# Side-chain swaps in a minibinder against a TetR/AcrR family regulator

The target is a bacterial TetR/AcrR family transcriptional regulator C-terminal domain-containing protein.

Target sequence: MLRHHETVLACLRRNGFSVALAAHALSAIDAYVYGFVLTELNLPFGAGESAEEFVTAIRELLLADKYPHLVEMIGEQVLGKDYAYSDEFAFGLELLLDGLERHLGHRP

Starting minibinder: MLRRRKFRKLRRNLIEYANVRFYYLRSNRKIAKKMNKALEKILRGESKEELLEGIRDFREAKREFEEIIEDPLEEIDEKLLE

In silico complex, binder last:
């Protein structure tokens, strides 16, 4: 892994990243990958682990008066659609890379 | 112009780097669950002993994943060096 990290840093440096920005990029990408997978593992309806977990999630949503925005999101984006939470990984990665590009282009 | 072109190639390679790591960790659910349990010990760490155990367990799970990803990442390294 050290050899790989060295290769990525060298690539970032050759492409105009400062040392600080290259370190930020490597850390942000690493944290995003691990954090996304670990978050996905804890999703009650996305995991499809058991009927009990699914029923529990639905019961909590029946408290819509307490959590109207959560119910709206699940109803419009998740239920009754061919939704895979893993598709969110690509969207979030694009946001992260867009931010890195702006920082690179904003350099004095 | 040149900055946008240069960043687009880098961007594509970074996406591939992140995707390889993402899909391999997802596919190795046992390892990912070990990481999650270790983080729970660290975050809840009510004693020094529990905190140290969580750190040790996380390091072990990460090492297992790094062994699995070594060969796939070598292909990405070759692209990054071009």
């Amino acid at each position: 892994m050290l050899r790989h990290h060295e290769t990525v840093l060298a690539c970032l440096r050759r492409n105009g990243f400062s040392v600080a920005l290259a370190a930020h990029a490597l850390s942000a990408i690493d944290a995003y990958v691990y954090g996304f997978v670990l978050t996905e593992l804890n999703l009650p309806f996305g995991a499809g682990e058991s009927a009990e977990e699914f029923v529990t999630a639905i019961r909590e949503l029946l408290l819509a008066d307490k959590y109207p925005h959560l119910v709206e999101m699940i109803g419009e984006q998740v239920l009754g659609k061919d939704y895979a939470y893993s598709d969110e990984f690509a969207f979030g990665l694009e946001l992260l890379l867009d931010g890195l590009e702006r920082h690179l282009g904003h350099r004095p | 112009m040149l900055r946008r072109r240069k960043f687009r190639k880098l961007r594509r390679n970074l996406i591939e780097y992140a995707n390889v790591r993402f899909y391999y960790l997802r596919s190795n659910r046992k390892i990912a669950k070990k990481m999650n349990k270790a983080l729970e010990k660290i975050l809840r760490g009510e004693s020094k002993e529990e905190l140290l155990e969580g750190i040790r367990d996380f390091r072990e799970a990460k090492r297992e994943f790094e062994e699995i990803i070594e060969d796939p990442l070598e292909e990405i390294d070759e692209k990054l060096l071009e």

All structures and binding effects described here were predicted by a model, and none is an experimental finding.

## Helix 1 and the neighbouring helices

The first variant, F7M + R11P + F22W, was far less likely to bind than the starting design, by the model, which could not place it with confidence. In the binder's helix 1, F7 had rested on target F17, E101 and L104, R11 had formed salt bridges with target E94, D98 and E101, and F22 had nestled against target F36, V37, S86 and F89. Proline removes a charge and disrupts a helix, making it a natural suspect, but tryptophan may also have been too bulky.

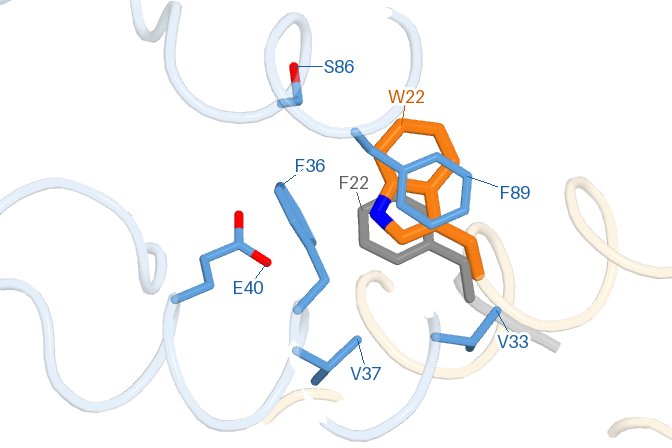
F22W near target F36, V37, S86 and F89, with the old side chain gray, the new one orange and target residues blue. Throughout, dashed lines are the polar contacts of just the one model drawn; only those that persist from model to model count as bonds in the text.

R29K, in helix 2, left predicted binding about where it was. The arginine had only grazed target L41 and A47, and lysine made no lasting contact, so there was probably little to lose.

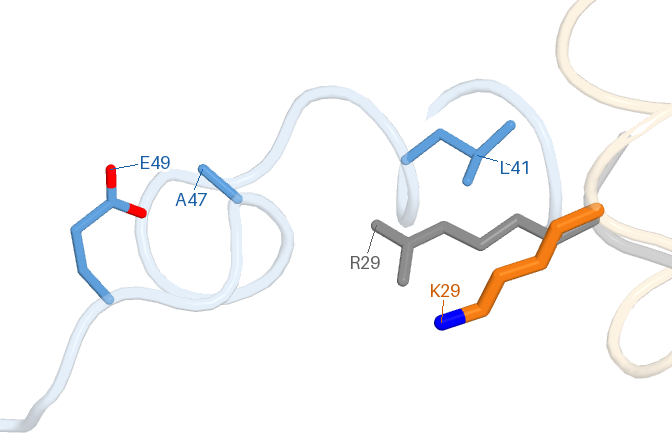
R29K with target L41, A47 and E49.

With F7V alone, the model judged binding about as likely as before. Valine still touched target E101 but did not reach F17 or L104, suggesting that the aromatic ring was dispensable.

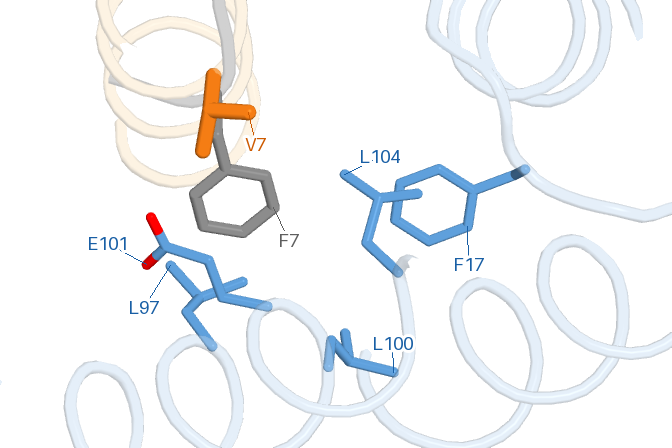
F7V with target F17, E101 and L104.

L14F + I69Y + D77Q made binding far less likely in the model, and no reliable complex emerged. Binder L14 had packed against target L12 and L97. In helix 3, I69 had brushed target M1, while D77 had hydrogen-bonded to target H4 and leaned on T7. Crowding by the new rings or loss of the acid could have been responsible, but the swaps could not be judged separately.

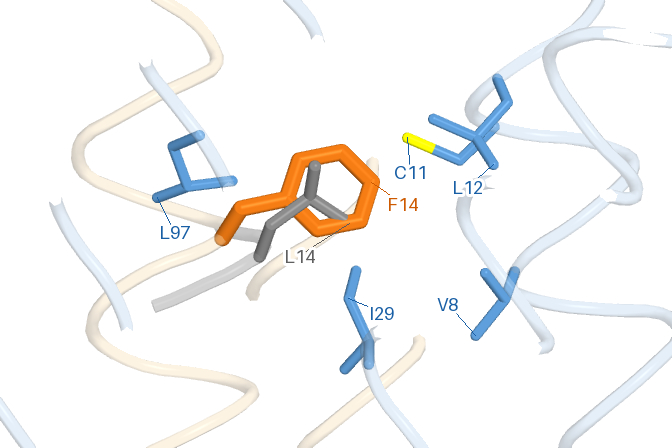
L14F with target V8, C11, L12, I29 and L97.

For K6L, the predicted chance of binding was essentially unchanged. Lysine at this helix 1 position had skimmed target R14 and N15, and leucine skimmed only N15. Such a marginal contact apparently did not depend on charge. The starting design remained the running best.

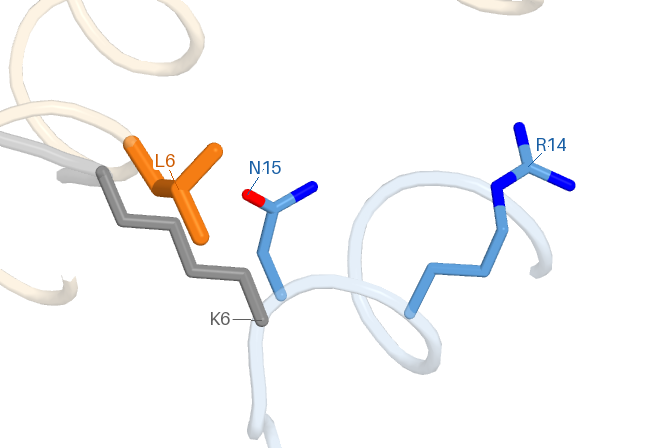
K6L with target R14 and N15.

## The patches around target Y34 and N15

L25F was, by the model, about as likely to bind as the running best. Binder L25, in helix 1, had lain against target Y34 and V37. Phenylalanine kept both and reached target L38, while binder R26 lost its packing on V37. This hydrophobic patch seemed to accommodate a larger group without rewarding it.

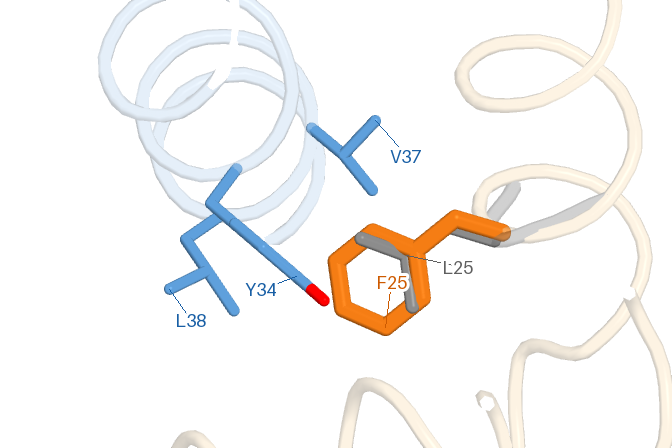
L25F with target Y34, V37 and L38.

The model rated L25I less likely to bind. Isoleucine still met target Y34 and V37, but binder F7, R26 and L73 lost their packing on target L104, V37 and M1, respectively. Unlike leucine and phenylalanine, isoleucine branches right beside the backbone, which may have nudged the helix out of its fit.

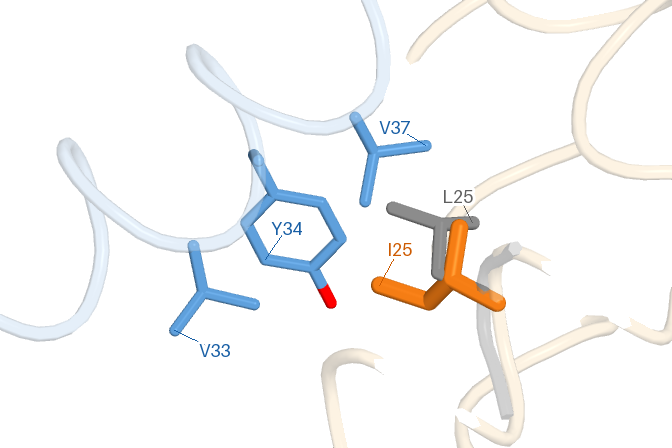
L25I with target V33, Y34 and V37.

E66G, in helix 3, made no real difference to predicted binding. Glycine largely gave up the glutamate's packing on target M1, and the backbone of binder L81 gained a hydrogen bond to target R14. The contact with the target's first residue appeared to matter little.

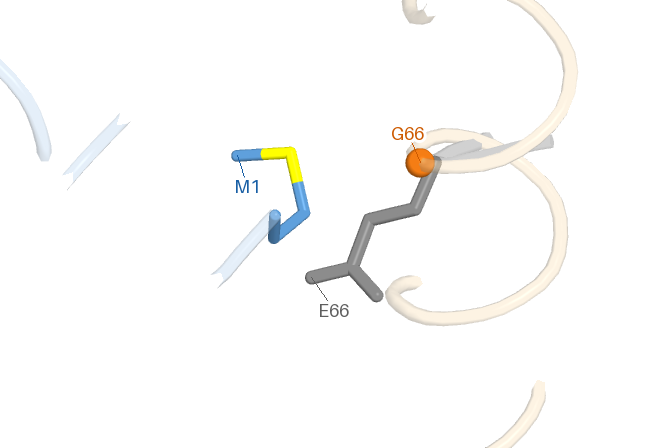
E66G with target M1.

Binding was predicted to be no more or less likely with K6R. Arginine settled against target N15, which lysine had hardly reached, yet the closer contact brought no evident benefit.

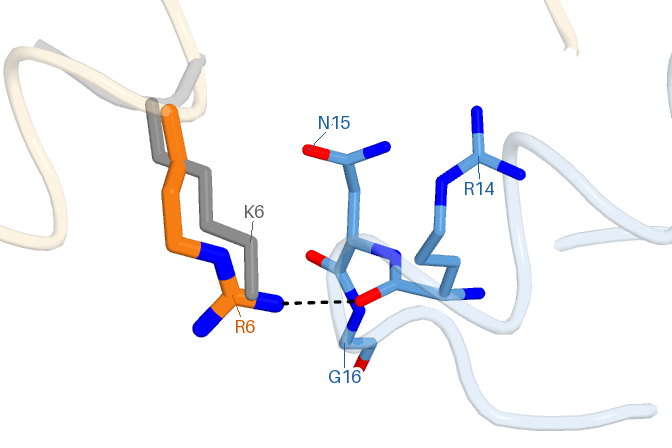
K6R with target R14, N15 and G16.

L25K left the binder far less likely to bind, by the model, with no dependable placement on the target. Lysine would bring a charge to the spot where leucine had covered target Y34 and V37. Burying a charge without a partner is costly, which probably explained why it fared worse than either hydrophobic replacement.

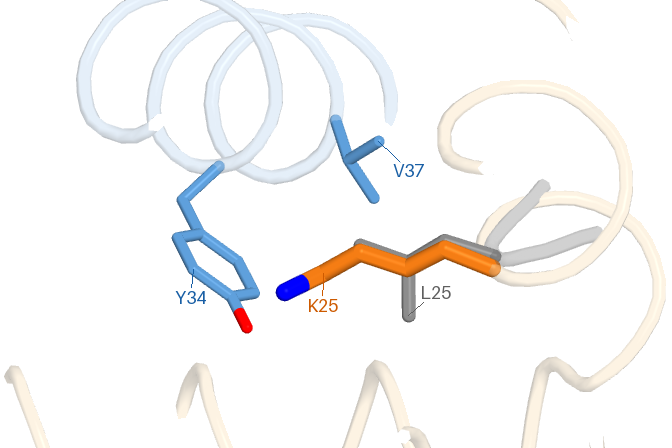
L25K with target Y34 and V37.

After L14V, the modelled likelihood of binding held level. The shorter side chain kept target L97 and let go of L12, so a smaller hydrophobic residue seemed sufficient here.

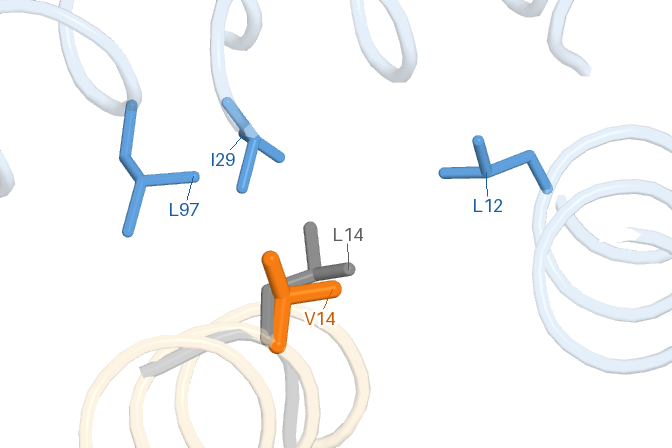
L14V with target L12, I29 and L97.

L10H also came out about even in predicted binding. Leucine in helix 1 had contacted target L12, N15 and F17, whereas histidine touched C11 and hydrogen-bonded to N15. Binder R3 and R4 reached target L104 and the E101 backbone, respectively, though R3 also came near the like-charged target R107. Binder L14 and L80 lost some packing. These gains and losses may have cancelled, and the starting design stayed the running best.

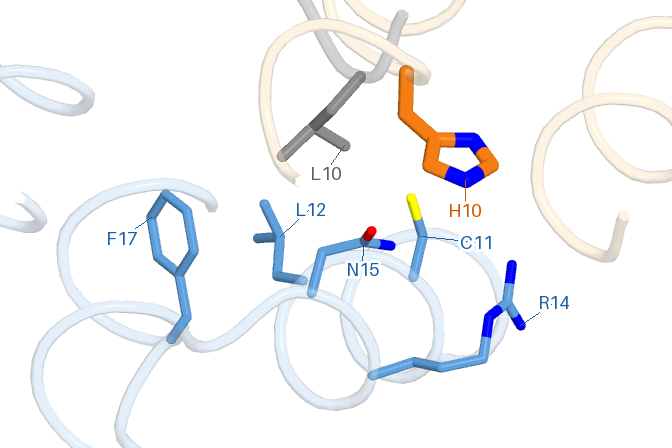
L10H with target C11, L12, R14, N15 and F17.

## Helices 3 and 1 along the target's N-terminal helix and beyond

D77E was more likely to bind, by the model, and became the running best. Aspartate had hydrogen-bonded to target H4. Glutamate, one carbon longer, formed a salt bridge with target R3 instead, while still packing on H4 and T7. Binder Y17 and R21 now hydrogen-bonded to H4, and binder K62 paired with target D30, although L73 and L80 shed some packing. The extra reach plausibly gave the acid a charged partner and freed H4 for helix 1.

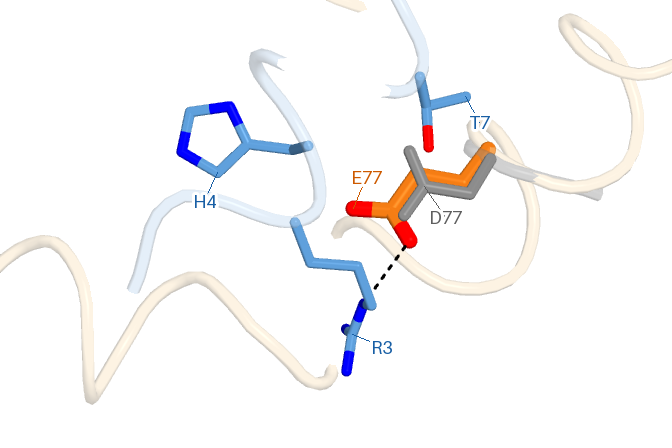
D77E with target R3, H4 and T7.

Built on that design, F22V + E77A + L80T lowered the predicted likelihood of binding. Valine kept target V37 and F89 but traded F36 for V33. Alanine gave up the salt bridge to target R3, and threonine lost the hold that L80 had on target T7, C11 and R14. Binder R21 also lost hydrogen bonds to target H4 and Y34. Shrinking these side chains probably loosened both helices, though no single swap could be blamed.

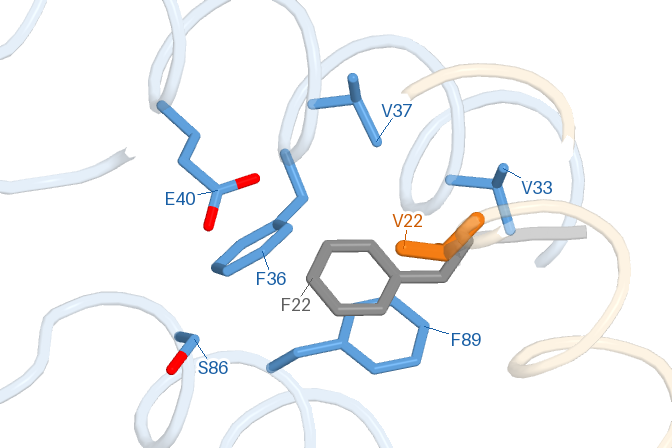
F22V with target V33, F36, V37 and F89.

The model found F7L + R11T + A18R far less likely to bind and gave it no trustworthy binding arrangement. Threonine could not replace the salt bridges from binder R11 to the target's acidic cluster, and arginine put a long, charged chain where A18, in helix 1, had sat against target L93. Either seemed a likelier cause than F7L, since valine had been tolerated at position 7.

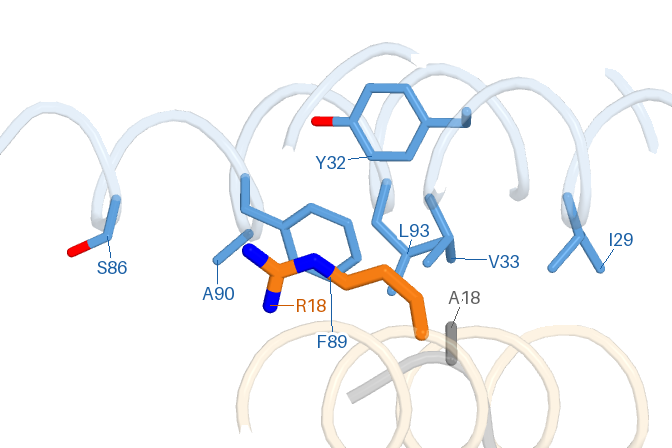
A18R, with the variant overlaid on the earlier design's pose, near target I29, V33, F89 and L93.

L81A raised the modelled likelihood of binding and joined D77E in the running best. Near the end of helix 3, leucine had packed on target T7 and made a backbone hydrogen bond to target R14. Alanine only brushed R14, while binder R21 gained packing on target H4. The contacts did not clearly explain the improvement.

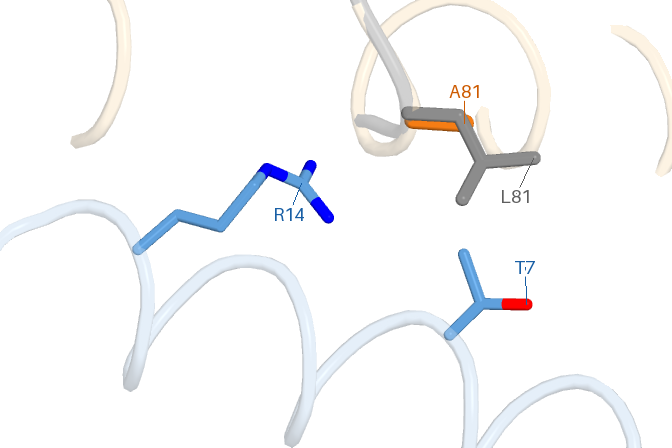
L81A with target T7 and R14.

F7R + E40Q + L52E was more likely to bind again, by the model, and all three swaps were carried forward. Arginine gave up the phenylalanine's contacts with target F17, E101 and L104. Binder Q40, in helix 2, just grazed target N42, and position 52, in helix 3, had no stable target contact before or after. Binder L14 gained packing on target L12, but R21 lost its bond to target Y34 and K62 its salt bridge to target D30. Polar residues may have better suited these positions, although the contacts offered no clear reason and no swap was tested alone.

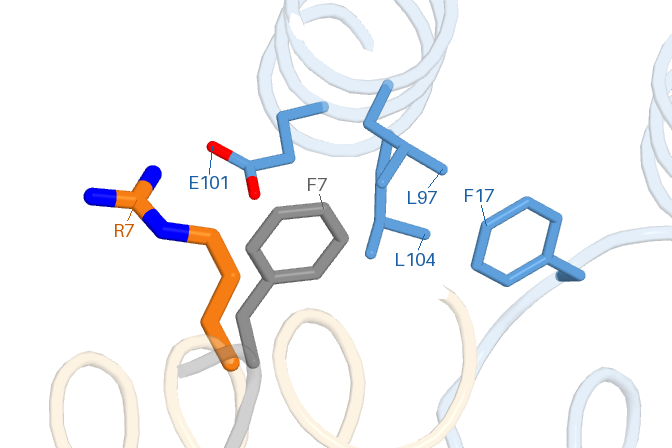
F7R with target F17, L97, E101 and L104.

With R21I, binding became far less likely in the model, so the running best stood. The helix 1 arginine had linked target H4 and D30 through a hydrogen bond and a salt bridge. Isoleucine packed on target V33 and Y34 instead. Binder Y17 switched from H4 to D30, and binder M35 lost target Y34. Hydrophobic packing apparently could not substitute for this polar network.

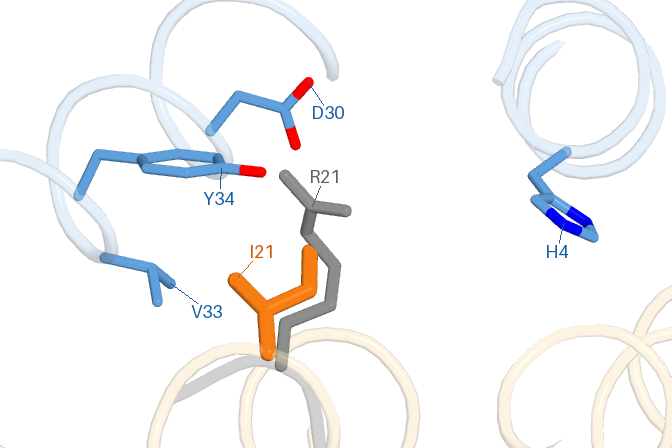
R21I with target H4, D30, V33 and Y34.

## The whole interface

The best design overall carried F7R + E40Q + L52E + D77E + L81A. By the model, it was far more likely to bind than the starting design, and its interface was predicted with confidence.

Final minibinder: MLRRRKRRKLRRNLIEYANVRFYYLRSNRKIAKKMNKALQKILRGESKEELEEGIRDFREAKREFEEIIEDPLEEIEEKLAE

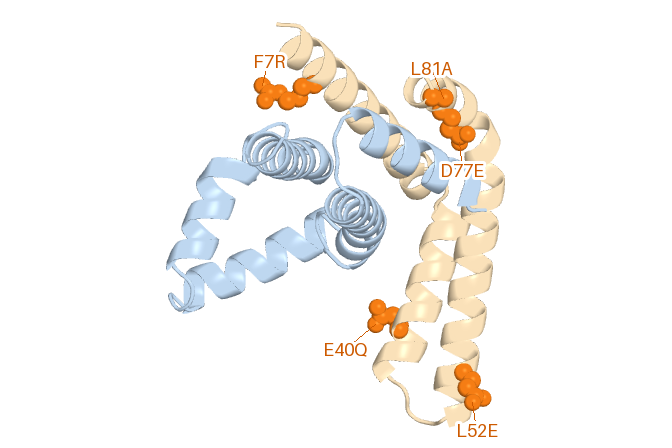
The final complex, with the target pale blue, the binder pale orange and side chains that differ from the start as orange spheres.

The predictions favored a helix 1 that matched the target's alternating hydrophobic and charged patches. Binder L14, I15, A18 and F22 covered the surface formed by target L12, L97, L93, F89 and F36, and position 25 suited leucine or phenylalanine against target Y34 and V37. Arginines met the acids: binder R21 paired with target D30, R11 with E94, D98 and E101, and R26 with E40. Of those three, only R21 was tested alone.

In helix 3, the model preferred glutamate at 77, reaching target R3, and alanine at 81, with binder L80 retained against target T7 and C11. Binder positions 6, 7, 10, 29 and 66 tolerated the single swaps tried.

The clearest things to avoid, by these predictions, were lysine or isoleucine at 25 and the loss of arginine at 21. Replacing R11, enlarging positions 14, 18 or 22, and shrinking 22 or 80 also looked risky, though that evidence came only from combined swaps.